The target is FlbD, a flagellar protein from Bacillales.

Target sequence: MIPVTKFNRSTVYVNATLVEQVESTPDTVITLVNGKKLIVRETVEEVLKMVEGYYRRVGLLAVQVQQNAEETDVSE

Starting design, a helical minibinder of 88 residues: SPEKTDMMRMLNVMLEEMKEPNPQTFDAMADVTQTVIDIVRNNPGIRHRRELIRLMKKLYHLLKKFNPKDAKEILRLIREIKRIVEAQ

The predicted pose of the binder on its target:
Amino acid sequence: MIPVTKFNRSTVYVNATLVEQVESTPDTVITLVNGKKLIVRETVEEVLKMVEGYYRRVGLLAVQVQQNAEETDVSE
Amino acid sequence: SPEKTDMMRMLNVMLEEMKEPNPQTFDAMADVTQTVIDIVRNNPGIRHRRELIRLMKKLYHLLKKFNPKDAKEILRLIREIKRIVEAQ
Repeated sequence: MIPVTKFNRSTVYVNATLVEQVESTPDTVITLVNGKKLIVRETVEEVLKMVEGYYRRVGLLAVQVQQNAEETDVSE
Repeated sequence: SPEKTDMMRMLNVMLEEMKEPNPQTFDAMADVTQTVIDIVRNNPGIRHRRELIRLMKKLYHLLKKFNPKDAKEILRLIREIKRIVEAQ
């Protein structure tokens, strides 16, 4: 989940895997895969950094899970 | 004025979103409209506050129902509100 800030300053947590596009018009509009649009105070760069950070964390978890599975298979 | 700058940003975003109107766009614009209403209510230094709130409430009601026939009136309201805000 990534935090974004609406114009009213409330925080919304968005599932980064559901983000379809991020555009500047001239403010940042996040379009989710279901067509929902969020207009947020963060810049496009800030949103992209958070999405990248999410995918990096998920990639690290996947490597750890694969490593644990390999240890179980060989450990007797 | 930071309030004027925020309101102009929000009004410009709404004009841009009217290029691809759909029910989700209207919901997003209604949320932005309510935010502008709150700014005007909380700032006694804004001139023509009563007229601004009247126009924005009308805009909000149109945005809460998706009716393509309202597109011209929605654009007219956004542009009129923008004119008043810009003159601050």

The site on FlbD spans several strands, which carry K6, R9, E23, V29, G35 to K37 and I39, and loops that supply F7, N8, T25, D27, N34 and R41. All structures and binding effects here, however plausible, are computed rather than measured. Mutations are always in the binder, and each variant is compared with the baseline, the best design so far.

Problem: E17L changes helix 1, where the contacts of E17 are unknown because the starting design cannot be placed reliably on FlbD. Is it likely to hurt the interaction?

Solution: No, it should actually help, and it enters the baseline. L17 lightly brushes target K37 and I39. A nonpolar side chain probably suits the surroundings of I39 better than a charged one.

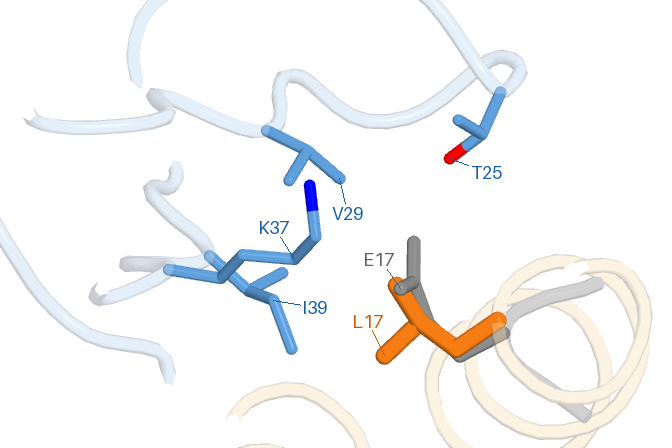
E17L near target T25, V29, K37 and I39, with the old side chain gray, the new one orange and target residues blue. Here and below, any dashes link polar atoms that lie close in one sampled model; a bond that most other predictions lack is treated as absent in the text.

Problem: Binder E16 rests against target T25. Does E16T compromise recognition?

Solution: No, predicted recognition is about the same, and the baseline stays. T16 also rests against that threonine, suggesting that the contact does not need a negative charge.

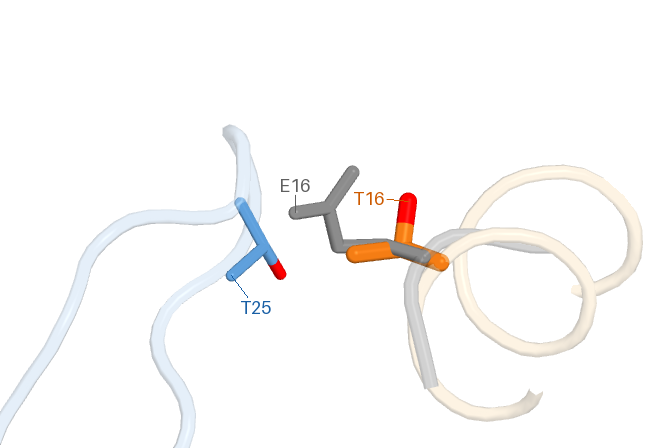
E16T beside target T25.

Problem: Binder M10, in helix 1, lies against target F7. Does the binder bind better with M10W?

Solution: No, it is predicted to bind far worse. No reliable pose emerges, so there are no new contacts to inspect. The rigid tryptophan ring may not fit where flexible methionine does.

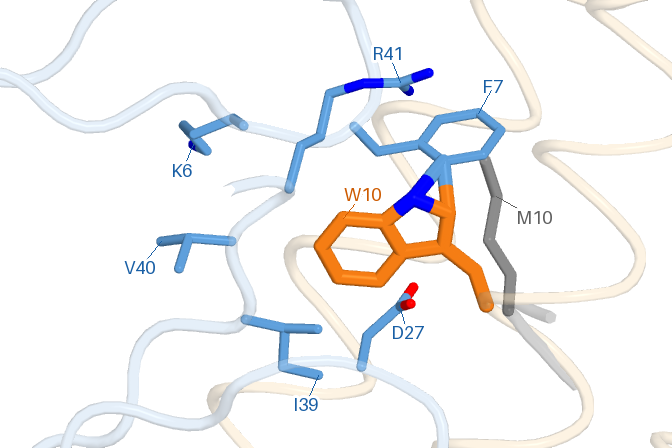
M10W with target K6, F7, D27, I39 and R41.

Problem: Binder V13 touches target F7, D27 and I39, while E16 touches target T25. Are V13L and E16D together likely to hurt the interaction?

Solution: Yes, they likely hurt it badly, and the binder's placement becomes uncertain. Leucine may crowd a snug spot, or the shorter aspartate may put its charge in a poor location. The two effects cannot be separated.

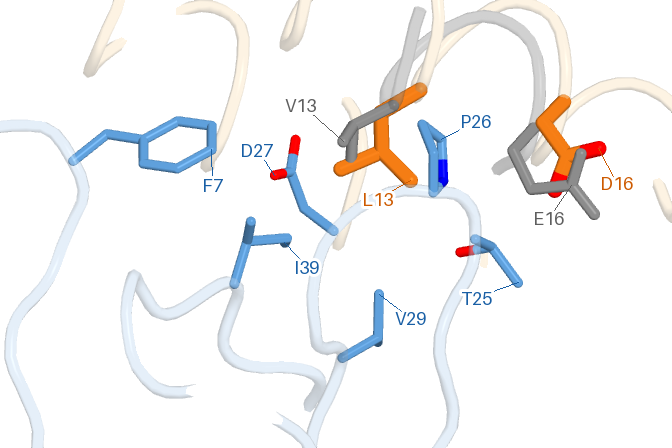
V13L and E16D with target F7, T25, D27 and I39.

Problem: Binder R9, in helix 1, forms a salt bridge with target D27 but sits near the like charge of target R41. Does R9Y compromise recognition?

Solution: Yes, predicted recognition is severely compromised, with no dependable pose. Tyrosine removes both the repulsion and the attraction, and the salt bridge apparently matters more, though the ring itself could also fit poorly.

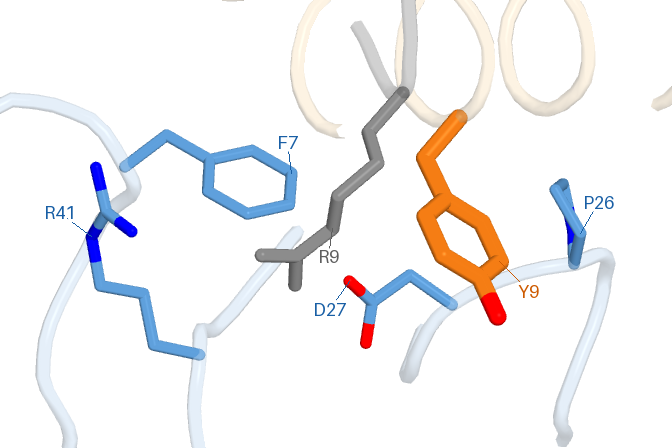
R9Y with target F7, P26, D27 and R41.

Problem: Binder V13 meets target F7, D27 and I39, and T35 in helix 2 meets target F7 and N8. Is binding better with V13S and T35Y?

Solution: No, it is predicted to be worse. S13 hydrogen-bonds to target T25 and D27, while Y35 keeps threonine's partners. Binder D31 trades its salt bridge with target K6 for contact with F7, and binder E20 pairs with target K37 but approaches the like-charged E23. The new polar bonds may not repay the lost valine packing and K6 bridge, though neither mutation can be blamed alone.

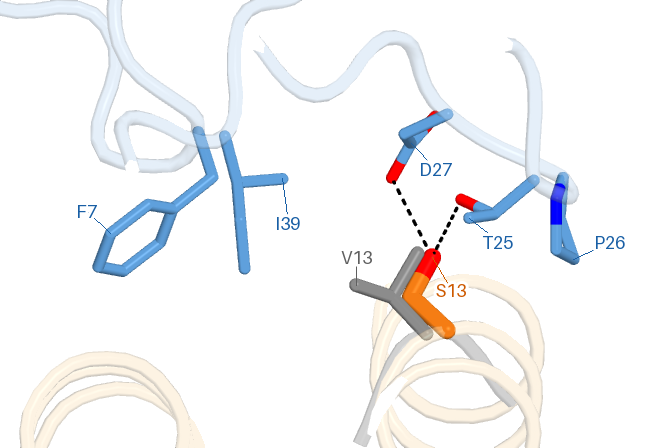
V13S with target F7, T25, D27 and I39.

Problem: Binder E16 leans on target T25. Is E16Y likely to hurt the interaction?

Solution: No, it should help greatly, and it joins E17L in the baseline. Y16 lies against target T25 and E23 and hydrogen-bonds to E23. Elsewhere, binder R9 and A28 gain packing against target D27 and K37 respectively, while binder V13 loses contact with F7 and D27. Tyrosine probably suits this spot because it offers both a broad ring and a hydrogen-bond donor for an acid that glutamate would repel.

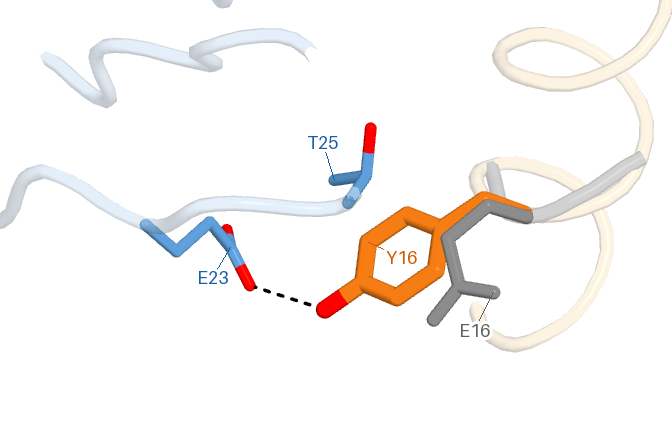
E16Y with target E23 and T25.

Problem: Binder D6 forms a salt bridge with target R41. Binder R9, also near R41, bridges to target D27 and touches F7. Do D6H and R9M compromise recognition?

Solution: Yes, predicted recognition suffers greatly, and no trustworthy pose remains. Removing the charges behind both salt bridges is a likely cause, although each mutation's share is unknown.

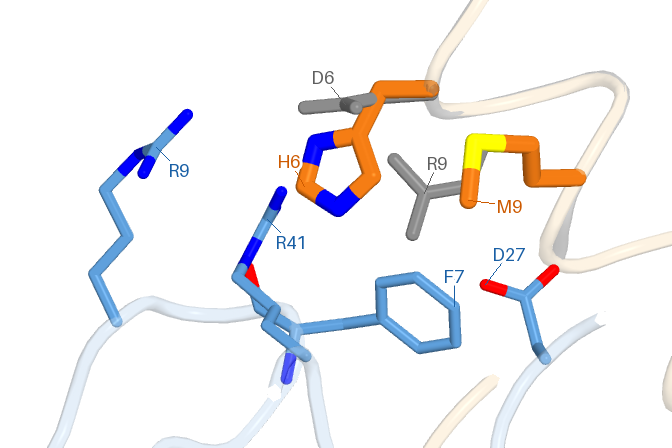
R9M and D6H laid onto the earlier design's pose, with target F7, R9, D27 and R41.

Problem: Binder Y16 engages target E23 and T25, and Q24 in helix 2 lies along target G35 and K36. Is binding better with Y16G and Q24G?

Solution: No, it is predicted to be far worse. G16 makes no lasting contact, and G24 only grazes target G35 and K37. The loss of packing probably hurts, and glycines may also loosen both helices.

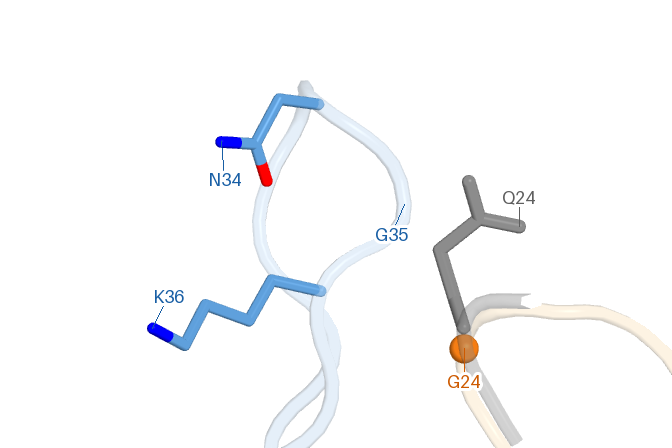
Q24G with target N34, G35 and K36.

Problem: In the current baseline, L17 sits against target I39. Is L17M likely to hurt the interaction?

Solution: Yes, it likely does. M17 touches both target K37 and I39, so the contacts alone do not explain the drop. Perhaps the more flexible methionine costs more to hold in place.

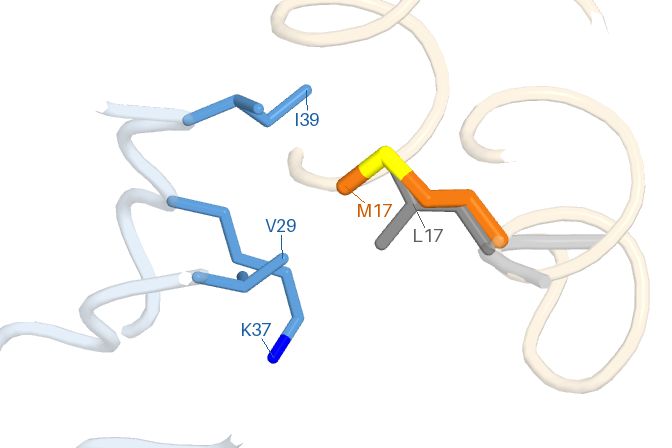
L17M with target V29, K37 and I39.

Problem: Binder T25 and A28, in helix 2, both touch target K37. Do T25D and A28Q compromise recognition?

Solution: Yes, predicted recognition is compromised. Yet D25 forms a salt bridge with K37, Q28 meets target I39, binder L17 gains contact with K37, and binder Q24 hydrogen-bonds to the backbone of target N34. These gains do not account for the result, though stripping water from the new polar groups may cost more than they return.

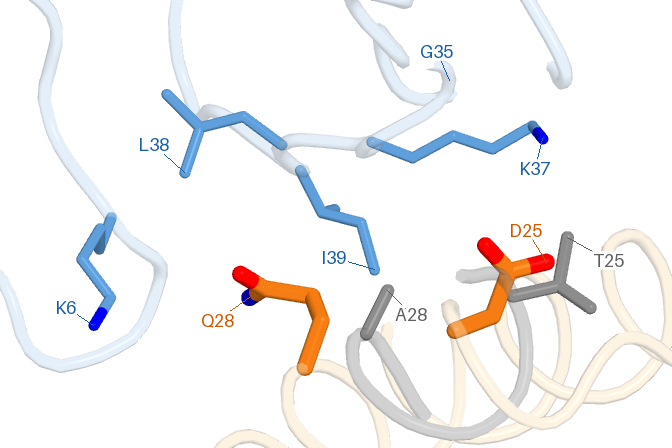
A28Q and T25D with target K6, G35, K37 and I39.

Problem: Binder Y16 contacts target E23 and T25, and V32 in helix 2 contacts target I39. Does the binder bind better with Y16S and V32W?

Solution: No, it is predicted to bind far worse and cannot be placed with confidence. Serine gives up the reach of tyrosine, and tryptophan may be too bulky beside I39. Either or both could be responsible.

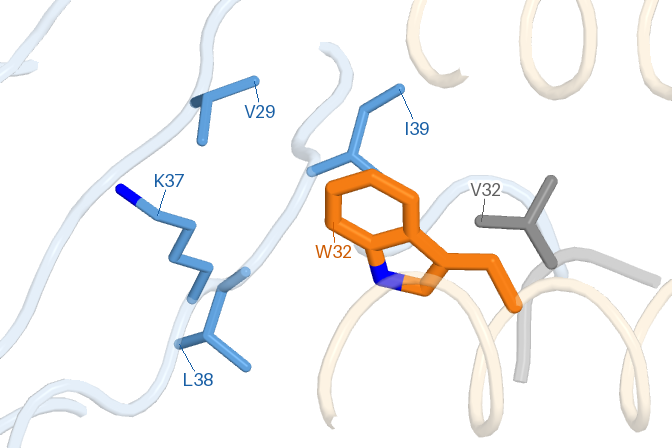
V32W with target V29, K37, L38 and I39.

Problem: Binder D6, in helix 1, pairs with target R41. Is D6E likely to hurt the interaction?

Solution: No, the interaction probably stays the same, and the baseline keeps D6. E6 preserves the salt bridge, while binder V32 gains contact with target F7 and binder R9 loses its packing against D27. Either acid seems able to reach the flexible R41.

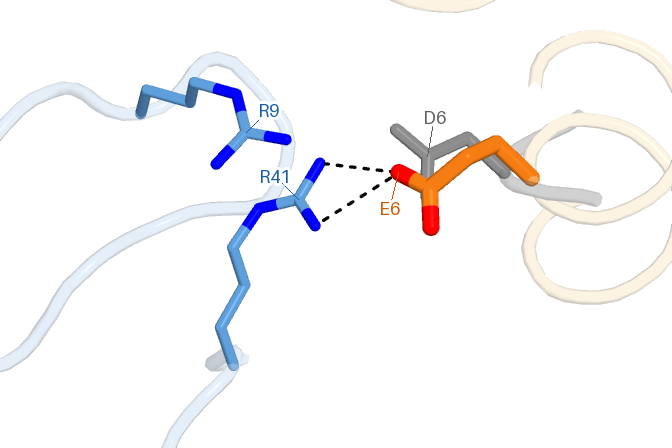
D6E with target R9 and R41.

Problem: Binder I74, in helix 4, has no persistent contact with FlbD. Does I74V compromise recognition?

Solution: No, predicted recognition is essentially unaffected, and I74 stays. V74 is likewise away from the target, where trimming one carbon presumably matters little.

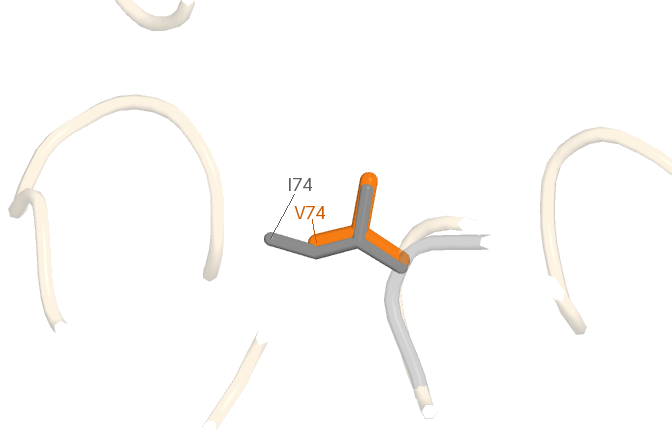
I74V, with no target residue near enough to be drawn.

Problem: Binder L17 touches target I39, and D31 in helix 2 forms a salt bridge with target K6. Is binding better with L17D and D31M?

Solution: No, it is predicted to be far worse, with no reliable pose. The pair puts a charge beside a nonpolar residue and removes one beside a lysine. Both changes plausibly contribute.

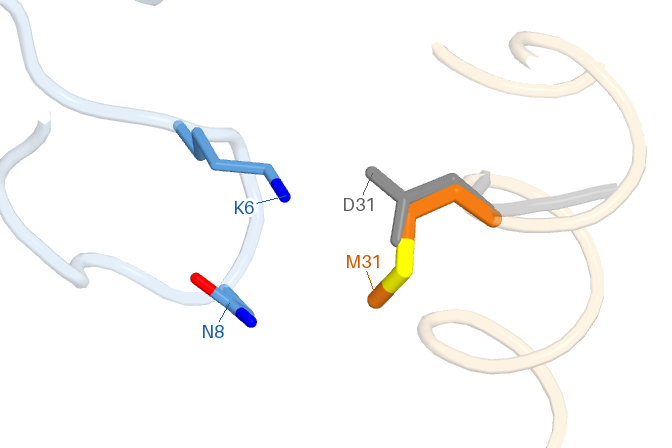
D31M laid onto the earlier design's pose, with target K6 and N8.

Problem: L17T replaces the binder leucine that rests on target I39. Is it likely to hurt the interaction?

Solution: Yes, it likely hurts a great deal. T17 only skims target V29 and I39, and binder T25 loses contact with target K37. Threonine is probably too short and polar here, and it is less favorable in a helix.

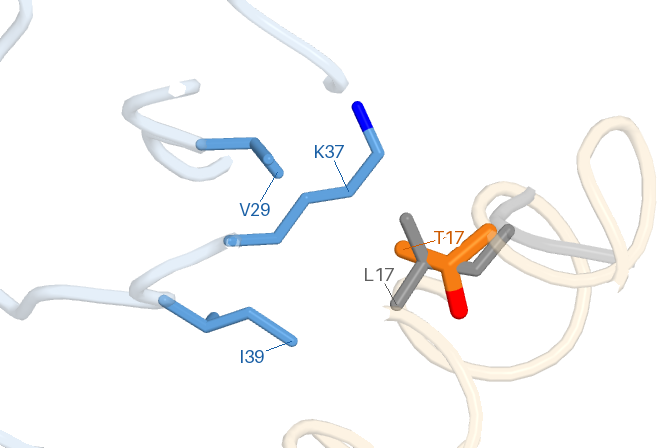
L17T with target V29, K37 and I39.

Problem: In helix 2, binder V32 touches target I39, while V36 makes no consistent target contact. Do V32L and V36L compromise recognition?

Solution: No, predicted recognition improves, and both enter the baseline. L32 still meets I39, and L36 still lacks a regular target partner. Binder V13 regains contact with target D27, while A28 loses contact with target K37. Leucine may fill space better or stabilize the helix, but the contacts give no clear answer and neither mutation is tested alone.

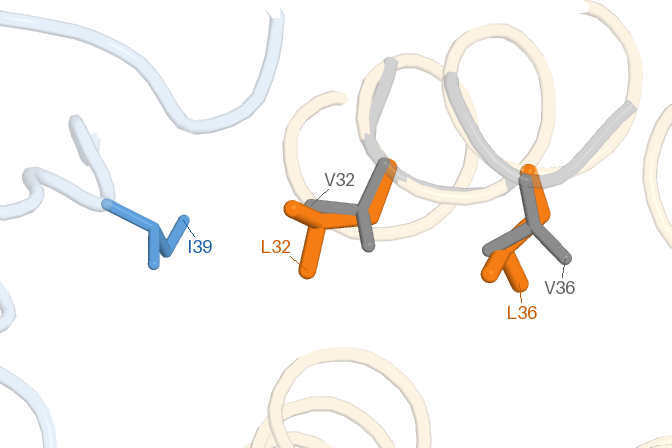
V32L and V36L with target I39.

The best design overall carries E16Y, L17 from E17L, V32L and V36L. It has a confidently modelled interface and is predicted to bind far better than the start.

Final sequence: SPEKTDMMRMLNVMLYLMKEPNPQTFDAMADLTQTLIDIVRNNPGIRHRRELIRLMKKLYHLLKKFNPKDAKEILRLIREIKRIVEAQ

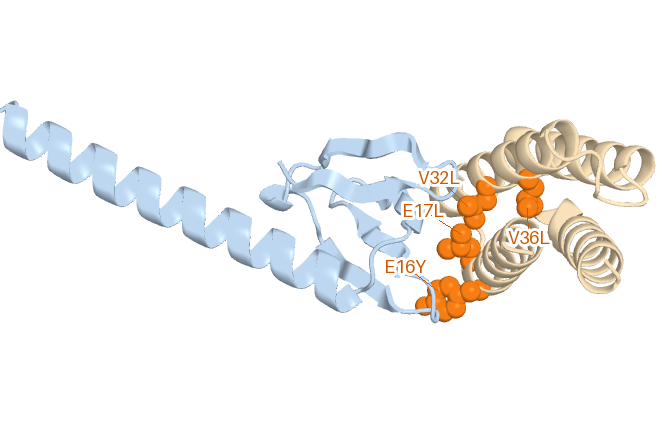
The final complex, with the target pale blue, the binder pale orange and side chains that differ from the start as orange spheres.

The predictions favor a binder whose first two helices cover target F7 and I39 with moderately sized, mostly nonpolar side chains: M10 and T35 against F7, and V13 and L32 against I39. Leucine is the best residue tried at binder position 17, although it is not among the final model's direct contacts, and L32 and L36 are supported only as a pair. Binder position 16 favors tyrosine, which can both pack and hydrogen-bond at target E23.

Around this center, the models favor complementary charges: an acid at binder position 6 for target R41 and R9, arginine at 9 for target D27, and aspartate at 31 for target K6. Binder Q24 and T25 add packing along target G35 to K37. The predictions argue against the large aromatic replacements tried at binder positions 9 and 10, and against polar or charged residues at 17. Less certainly, because those mutations come in pairs, they also disfavor replacing V13, putting glycine in the interface helices, or adding polar contacts at the expense of existing packing.